Reading the interface between a minibinder and FliW

The target is the flagellar assembly factor FliW from Bacillales: MQIETKFHGSLEIKDTDKWSFPKGLPGFEEEKEFTLLPIEGNDIFQVLQSTKTPAVAFIVANPYTLIDDYSFDIDEPTIELLGIQNPEDIMVLGVVSLKQPFENSTINLQAPLIFQLNNRKAKQMILNDNRFDIRQPIGKGGN

The starting design is a minibinder of 65 residues: MKEEVERLLSGESNTLVLETDDDPERREEVEEIAEELRRRGFAVAVFEFEENGELRFLYLIWRKR

This is the structural model for those sequences.
């Protein structure tokens, strides 16, 4: 299918490239369908792009490669919604805010994006845990 | 901006972000830096955002592997 994107122009994507967000995202509850687009040559950052609304896109990254001690339990509603059976069923990304200077850039650890790899459903899960910051620094001079 | 570029060139940092608004002179300055870094083998991605009704541009620059 053909989609319009915020940063990648007009793209052709396959149905297997789509991610279903049955609950949308907090603040974007009507956005039910996204795709992950690469930033060519960058293996840290990707773009989570709405397939329906070109202006809706988020920069994301793998928090486990950026943050040393990140772990959390997936709550029961999310397990049920996504049909999670095993830890290897999922991939986790966090929404990134890039800043100048880069060391002020942050990743949202309070609201991880949970992707179920087998059925391609996803959800942004809001953690009730004060160990994690919405604006966790990812550059030099973190916490 | 000059210090951040030097840190990238020296390898002290691996990632550079440059931000600018829609002002033609400021856009041109950032574009010239980004083009010089491309010539030196760095990758550049440009992201356009609207914040509070204002158009802003973010240049993500990193060393190719």
């Amino acid at each position: 299918m053909q989609i319009e994107t915020k940063f990648h122009g007009s793209l052709e994507i396959k149905d297997t490239d789509k991610w279903s967000f049955p609950k949308g995202l907090p603040g974007f509850e009507e956005e039910k369908e996204f795709t992950l687009l690469p930033i060519e040559g960058n293996d840290i950052f990707q773009v989570l792009q709405s397939t329906k609304t070109p202006a809706v896109a988020f920069i994301v990254a793998n928090p486990y490669t950026l943050i040393d001690d990140y772990s959390f339990d997936i709550d029961e509603p999310t397990i049920e919604l996504l049909g999670i059976q095993n830890p290897e069923d999922i991939m986790v990304l966090g929404v990134v805010s890039l800043k100048q200077p880069f060391e002020n850039s942050t990743i949202n650890l309070q609201a991880p994006l949970i992707f179920q790899l087998n059925n391609r459903k996803a959800k942004q899960m809001i953690l009730n845990d004060n160990r994690f910051d919405i604006r966790q620094p990812i550059g030099k001079g973190g916490n | 901006m000059k210090e951040e570029v030097e840190r990238l060139l020296s390898g002290e940092s691996n990632t550079l972000v440059l931000e600018t608004d829609d002002d033609p002179e400021r856009r041109e300055e950032v574009e010239e830096i980004a083009e010089e870094l491309r010539r030196r083998g760095f990758a550049v991605a440009v992201f356009e955002f609207e914040e509070n009704g204002e158009l802003r541009f973010l240049y993500l620059i990193w060393r190719k592997r």

The site on FliW is built mostly from loops. It includes the hydrophobic residues Phe7, Ile39, Phe45 and Ile59, a loop from Glu40 to Asp43, and a stretch from Leu98 to Glu103. The binder meets it with three strands and its first helix.

Every structure and effect described here is a computer prediction, unconfirmed by experiment. Each trial makes one or two substitutions in the working design, meaning the best binder so far, and is compared with it.

Q: What happens on changing Trp62 to Tyr, in the binder's third strand?

A: Predicted binding is stronger, and Tyr62 enters the working design. Both rings rest against target Ile39, Gly41 and Asn42, but tyrosine hydrogen bonds to the backbone of target Glu40, where tryptophan used Gly41. Binder Arg65 also gains a backbone-to-backbone hydrogen bond with target Gly41, so the smaller ring may let the binder's tail settle against this loop.

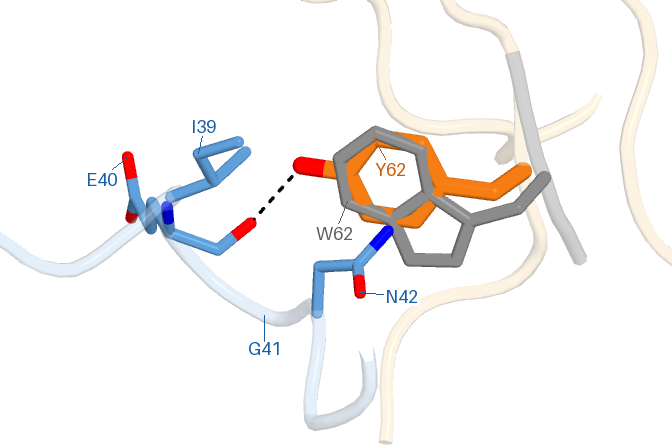
Trp62 to Tyr, with the old side chain in gray, the new one in orange, and target Ile39, Glu40, Gly41 and Asn42 in blue. In every panel, a dashed line is a polar contact in that particular model; some don't hold up in repeat predictions, and the text doesn't count them.

Q: How does the design respond to Phe47 to Ile, in the second strand, with Arg65 to His, at the tail?

A: Predicted affinity is far lower. Phe47 lay against target Phe7, Ile39 and Ile59, while Arg65 formed a salt bridge with target Asp43. The variant cannot be placed reliably on FliW, so its contacts are unknown. Less hydrophobic bulk, the lost charge, or both could be responsible.

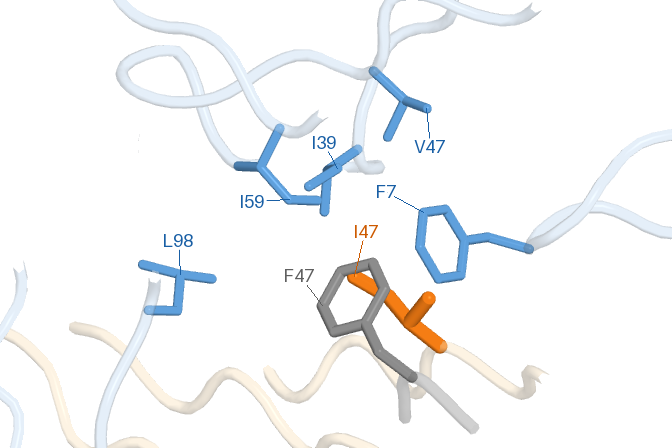
Phe47 to Ile beside target Phe7, Ile39, Val47, Ile59 and Leu98.

Q: What about Phe47 to Trp alone?

A: This gives weaker predicted binding, so Phe47 stays. Tryptophan keeps the contacts with target Phe7, Ile39 and Ile59 and also reaches Leu98. Touching more residues need not mean fitting better: the larger ring, with its polar NH, may suit this hydrophobic patch less well.

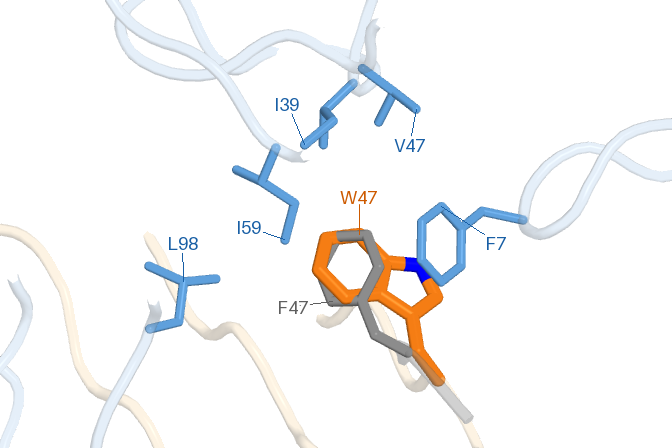
Phe47 to Trp among target Phe7, Ile39, Ile59 and Leu98.

Q: What comes of Lys64 to Met, in the tail?

A: Predicted affinity is about the same, and Lys64 is retained. Lysine only grazes target Gly41, whereas methionine lies against Glu40 and Gly41. That polar loop probably offers a hydrophobic side chain little reward.

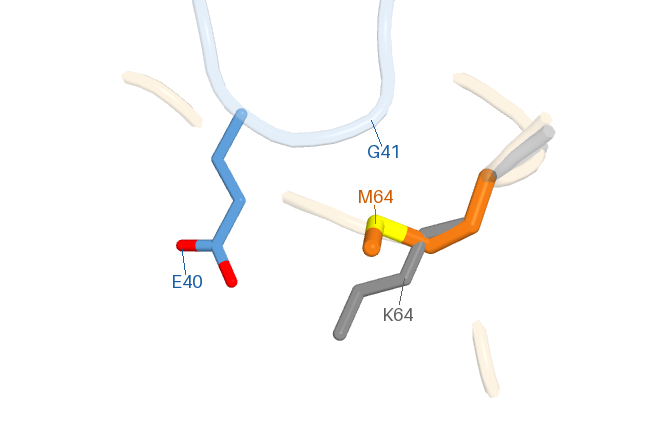
Lys64 to Met next to target Glu40 and Gly41.

Q: How do Glu4 to Tyr, in the first helix, and Arg65 to His fare together?

A: Predicted binding is weaker, and neither is kept. Tyr4 still touches target Pro101 but lacks glutamate's hydrogen bond to target Gln100. His65 preserves the backbone bond to target Gly41, while the salt bridge to Asp43 becomes a hydrogen bond. Each position gives up a polar interaction, and this trial cannot separate their effects.

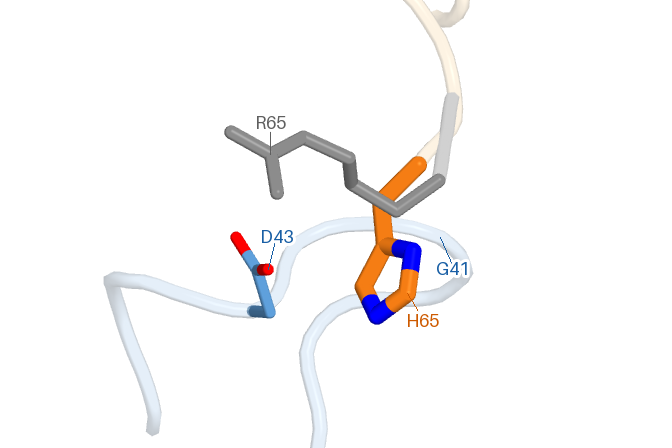
Arg65 to His with target Gly41 and Asp43.

Q: What does Met1 to Leu do, at the start of the chain?

A: It leaves predicted affinity essentially unchanged and is not adopted. Either side chain only brushes target Gln100. Binder Glu4 loses its hydrogen bond to that residue at no evident cost, suggesting that the bond contributes little.

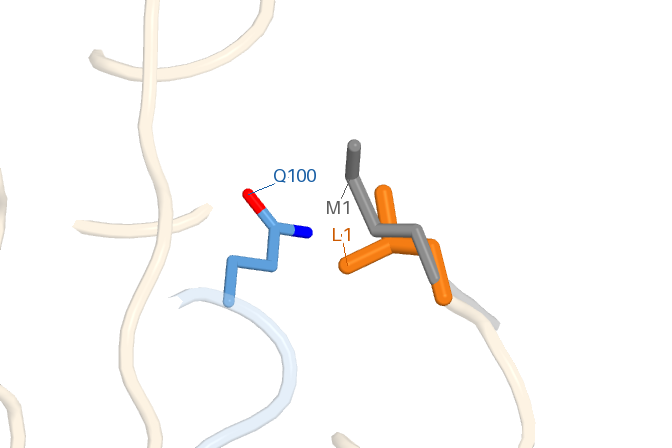
Met1 to Leu near target Gln100.

Q: What follows from Val17 to Asn, in the first strand?

A: Predicted binding is much weaker. Valine sits against target Lys99, Gln100 and Phe102, and no dependable bound arrangement emerges with asparagine. A polar amide may be costly to bury here, and asparagine also favors a strand less than valine does.

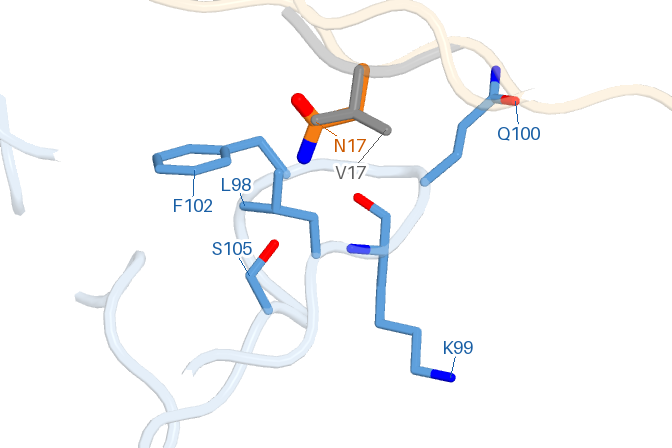
Val17 to Asn, laid onto the earlier design's pose, with target Leu98, Lys99, Gln100 and Phe102.

Q: And Thr15 to Trp, on the same strand?

A: Predicted affinity is lower, so Thr15 remains. Threonine touches target Phe102, and tryptophan adds Asn42, Ile44 and Phe45. Meanwhile, binder Tyr62 loses its contact with target Gly41, which suggests that the bulky ring disturbs the neighboring fit.

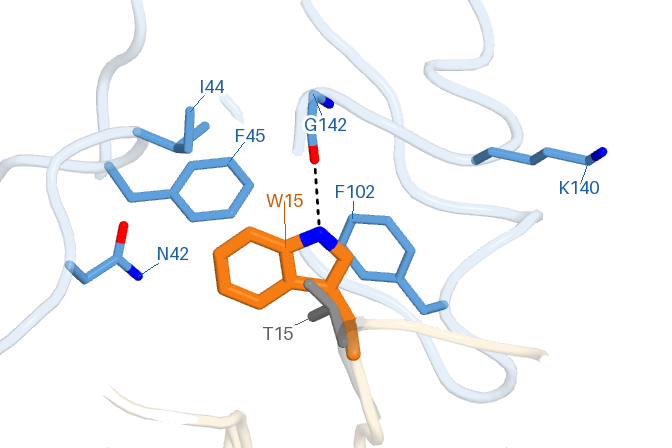
Thr15 to Trp with target Asn42, Ile44, Phe45 and Phe102.

Q: What results from Met1 to Pro with Lys64 to Arg, at opposite ends of the chain?

A: Predicted affinity is higher, and both join the working design. Before and after, position 1 only skims target Gln100 and position 64 only skims target Gly41. These contacts do not explain the gain, and neither substitution can be credited alone.

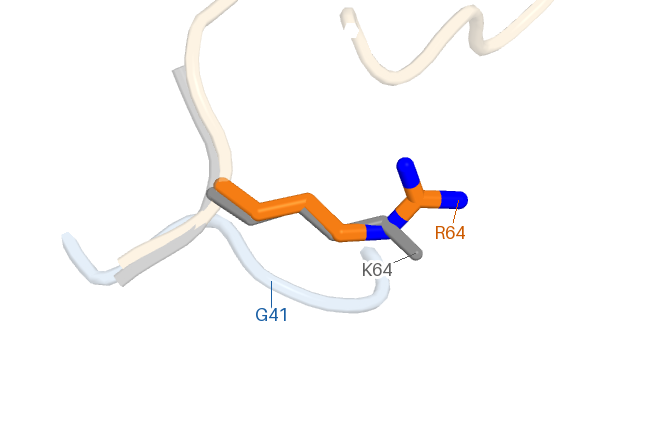
Lys64 to Arg beside target Gly41.

Q: What is the effect of Ser13 to Thr, in the loop before the first strand?

A: Predicted binding holds steady, and Ser13 stays. A glancing contact with target Gly141 gives way to one with target Glu103, as might be expected of a conservative change at the rim of an interface.

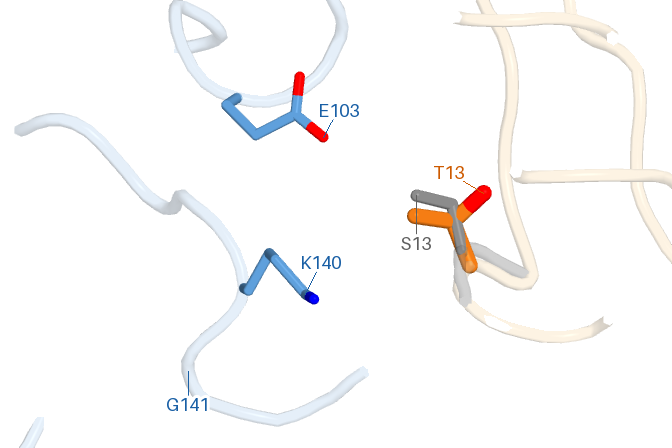
Ser13 to Thr near target Glu103, Lys140 and Gly141.

Q: Back at the tail, how does Arg64 to Leu fare?

A: Predicted binding is weaker, so Arg64 is kept. Leucine makes fuller contact with target Gly41 than arginine does, but binder Arg65 loses its backbone hydrogen bond to that glycine. Methionine was tolerated here earlier, so a shifted tail is a likelier cause than hydrophobicity itself.

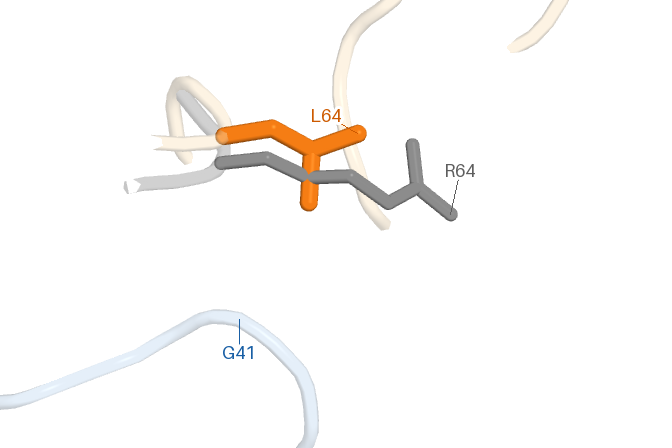
Arg64 to Leu beside target Gly41.

Q: What happens with Leu16 to Ala, in the first strand, plus Tyr62 to Trp?

A: The pair has lower predicted affinity and is dropped. Leu16 had no consistent target contact, and alanine scarcely reaches target Phe102. Trp62 moves its hydrogen bond from the backbone of target Glu40 back to Gly41, and binder Arg65 loses its hold on target Gly41 and Asp43. Binder Glu4 also trades its bond to target Gln100 for one to the Phe102 backbone, near the like charge of target Glu103. The changes at the tail mirror the first trial, though Ala16 may share in the loss.

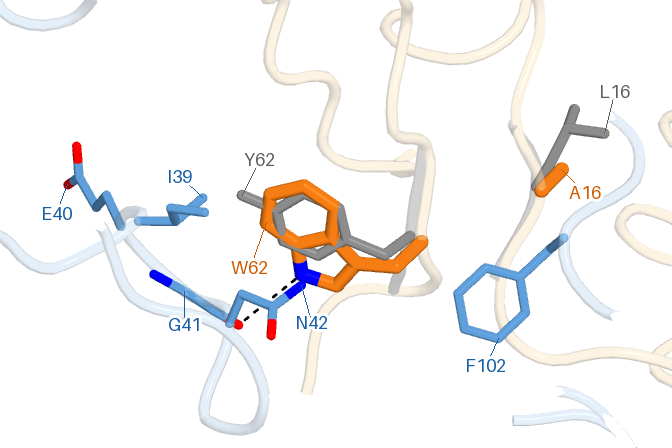
Tyr62 to Trp and Leu16 to Ala, with target Ile39, Glu40, Gly41, Asn42 and Phe102.

Q: What does Glu48 to Trp do, in the second strand?

A: Predicted binding is stronger, and Trp48 is carried forward. Glutamate hardly reached target Lys6 and Phe7, whereas Trp48 lies against both and makes a backbone hydrogen bond with Lys6. Binder Phe47 now also contacts target Leu98, and binder Leu60 contacts target Phe45. The broad ring plausibly covers the lysine's aliphatic stem and the adjacent aromatic while helping to seat the sheet.

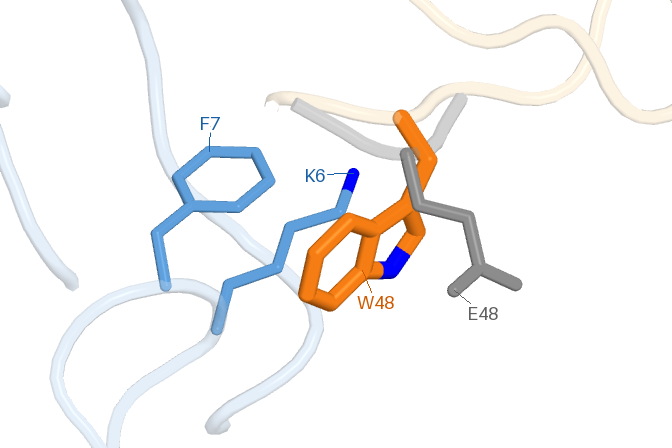
Glu48 to Trp with target Lys6 and Phe7.

Q: How about Arg7 to Tyr, in the first helix, with Val17 to Leu?

A: Predicted affinity is much lower, and the variant has no trustworthy placement. Arg7 had only a marginal contact with target Glu103, while Val17 nestled against target Lys99, Gln100 and Phe102. Leucine may crowd that spot, but either substitution could be the cause.

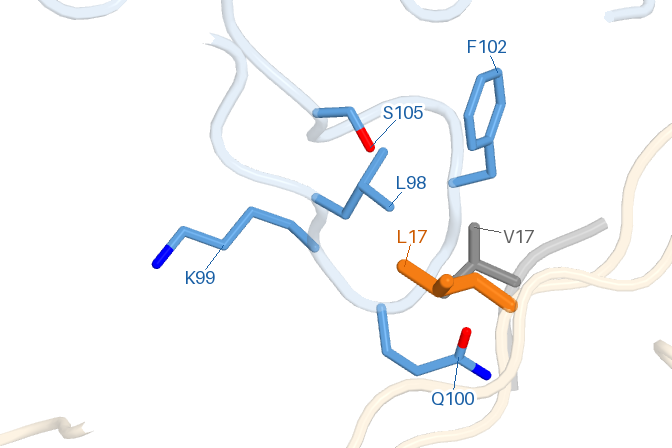
Val17 to Leu with target Leu98, Lys99, Gln100 and Phe102.

Q: What does Val17 to Phe do by itself?

A: It makes predicted binding far weaker, leaving the bound geometry uncertain. Hydrophobic character alone appears insufficient against target Lys99, Gln100 and Phe102. Taken with the asparagine and leucine variants, this suggests a need for valine's compact, branched, nonpolar shape.

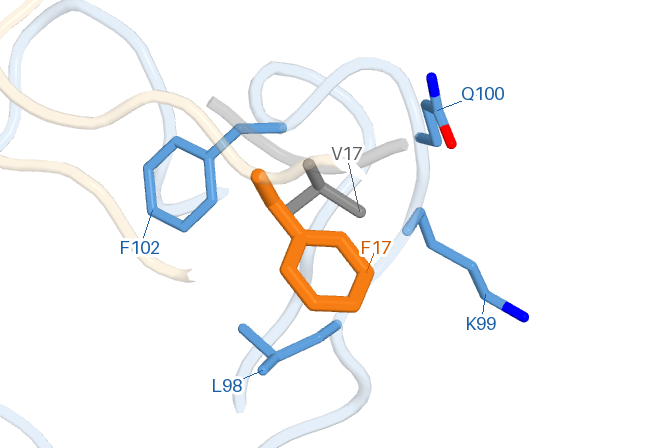
Val17 to Phe beside target Leu98, Lys99, Gln100 and Phe102.

Q: What comes of combining Phe47 to Tyr with Arg65 to Leu?

A: Predicted affinity is far lower, and no reliable complex is obtained. Tyrosine would bring a hydroxyl among target Phe7, Ile39, Ile59 and Leu98, while leucine would remove a positive charge beside target Asp43. Both are plausible penalties, but neither is tested alone.

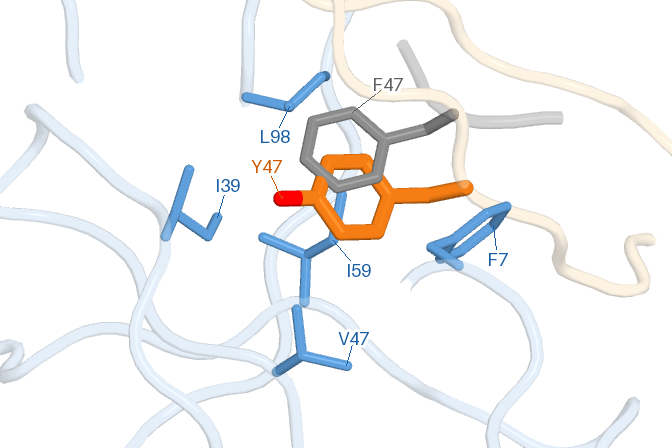
Phe47 to Tyr among target Phe7, Ile39, Val47, Ile59 and Leu98.

Q: How does the design respond to Arg7 to Ile?

A: Predicted binding is much weaker, with no well-defined placement on FliW. Arginine's slight contact with target Glu103 does not explain so large a loss. The two formed a salt bridge in the starting design, so charge attraction may matter, or arginine may support the binder's own fold.

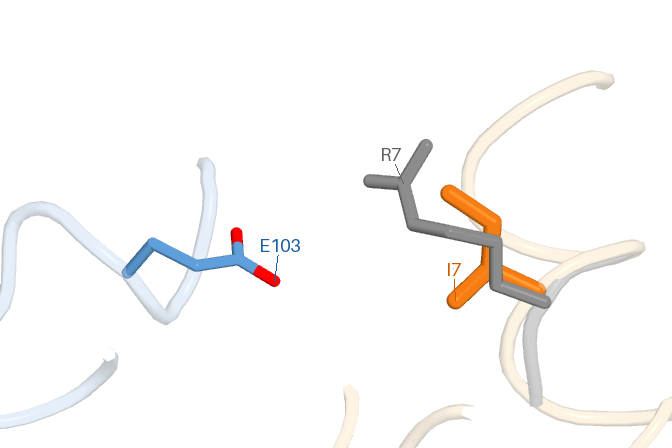
Arg7 to Ile, laid onto the earlier design's pose, near target Glu103.

Q: What follows from Gly11 to Asn, in a loop, with Glu19 to Asn, in the first strand?

A: Together they give much lower predicted affinity. Position 11 makes no lasting target contact in either form, and Asn19 retains the backbone hydrogen bond with target Gln100. Binder Leu60 loses its contact with target Phe45, hinting at a shifted sheet, but the contacts leave the size of the drop unexplained.

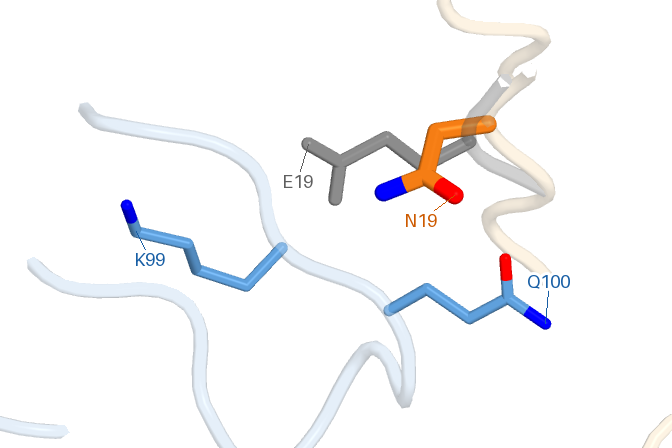
Glu19 to Asn beside target Lys99 and Gln100.

Q: What is the effect of Glu4 to Leu?

A: Predicted affinity is about level, so Glu4 stays. Leucine lies against target Gln100 and Pro101 without glutamate's hydrogen bond. That bond again appears dispensable, so its loss alone probably does not explain the earlier result with Tyr4 and His65.

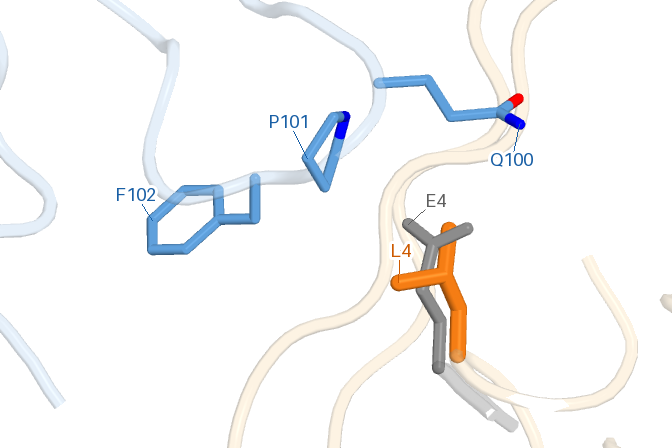
Glu4 to Leu with target Gln100, Pro101 and Phe102.

The best design overall carries Met1 to Pro, Glu48 to Trp, Trp62 to Tyr and Lys64 to Arg, and its predicted binding is far stronger than that of the starting design. Its sequence is: PKEEVERLLSGESNTLVLETDDDPERREEVEEIAEELRRRGFAVAVFWFEENGELRFLYLIYRRR

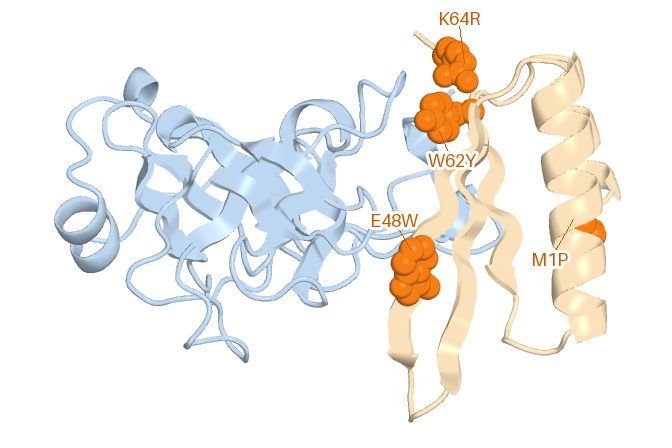
The final complex, with the target in pale blue, the binder in pale orange and the side chains that differ from the start as orange spheres.

Against FliW, the predictions favor a sheet with closely fitted hydrophobic side chains. Binder position 17 does best with a small valine against target Lys99, Gln100 and Phe102, and position 47 with a plain phenyl ring among target Phe7, Ile39, Ile59 and Leu98. Binder Thr15, Leu58 and Leu60 complete this surface against target Phe102, Leu98 and Phe45 respectively, although the two leucines were never varied.

Around that center, the predictions favor tryptophan at binder position 48, against target Lys6 and Phe7, and tyrosine at 62, bonded to the backbone of target Glu40. They also favor a tail that keeps the backbone bond between binder Arg65 and target Gly41. Binder Arg64 forms a salt bridge with target Glu40 in the final model, though its gain over lysine was never separated from that of Pro1. Binder Arg7 is worth keeping despite its light contact, while positions 4 and 13 tolerate leucine and threonine respectively.

The changes to avoid, by these predictions, are polar or larger side chains at binder position 17, tryptophan at 15 or 47, isoleucine at 7, leucine at 64, and asparagines at 11 and 19 together. Extra contact seems to help only when it preserves the fit of the sheet and tail.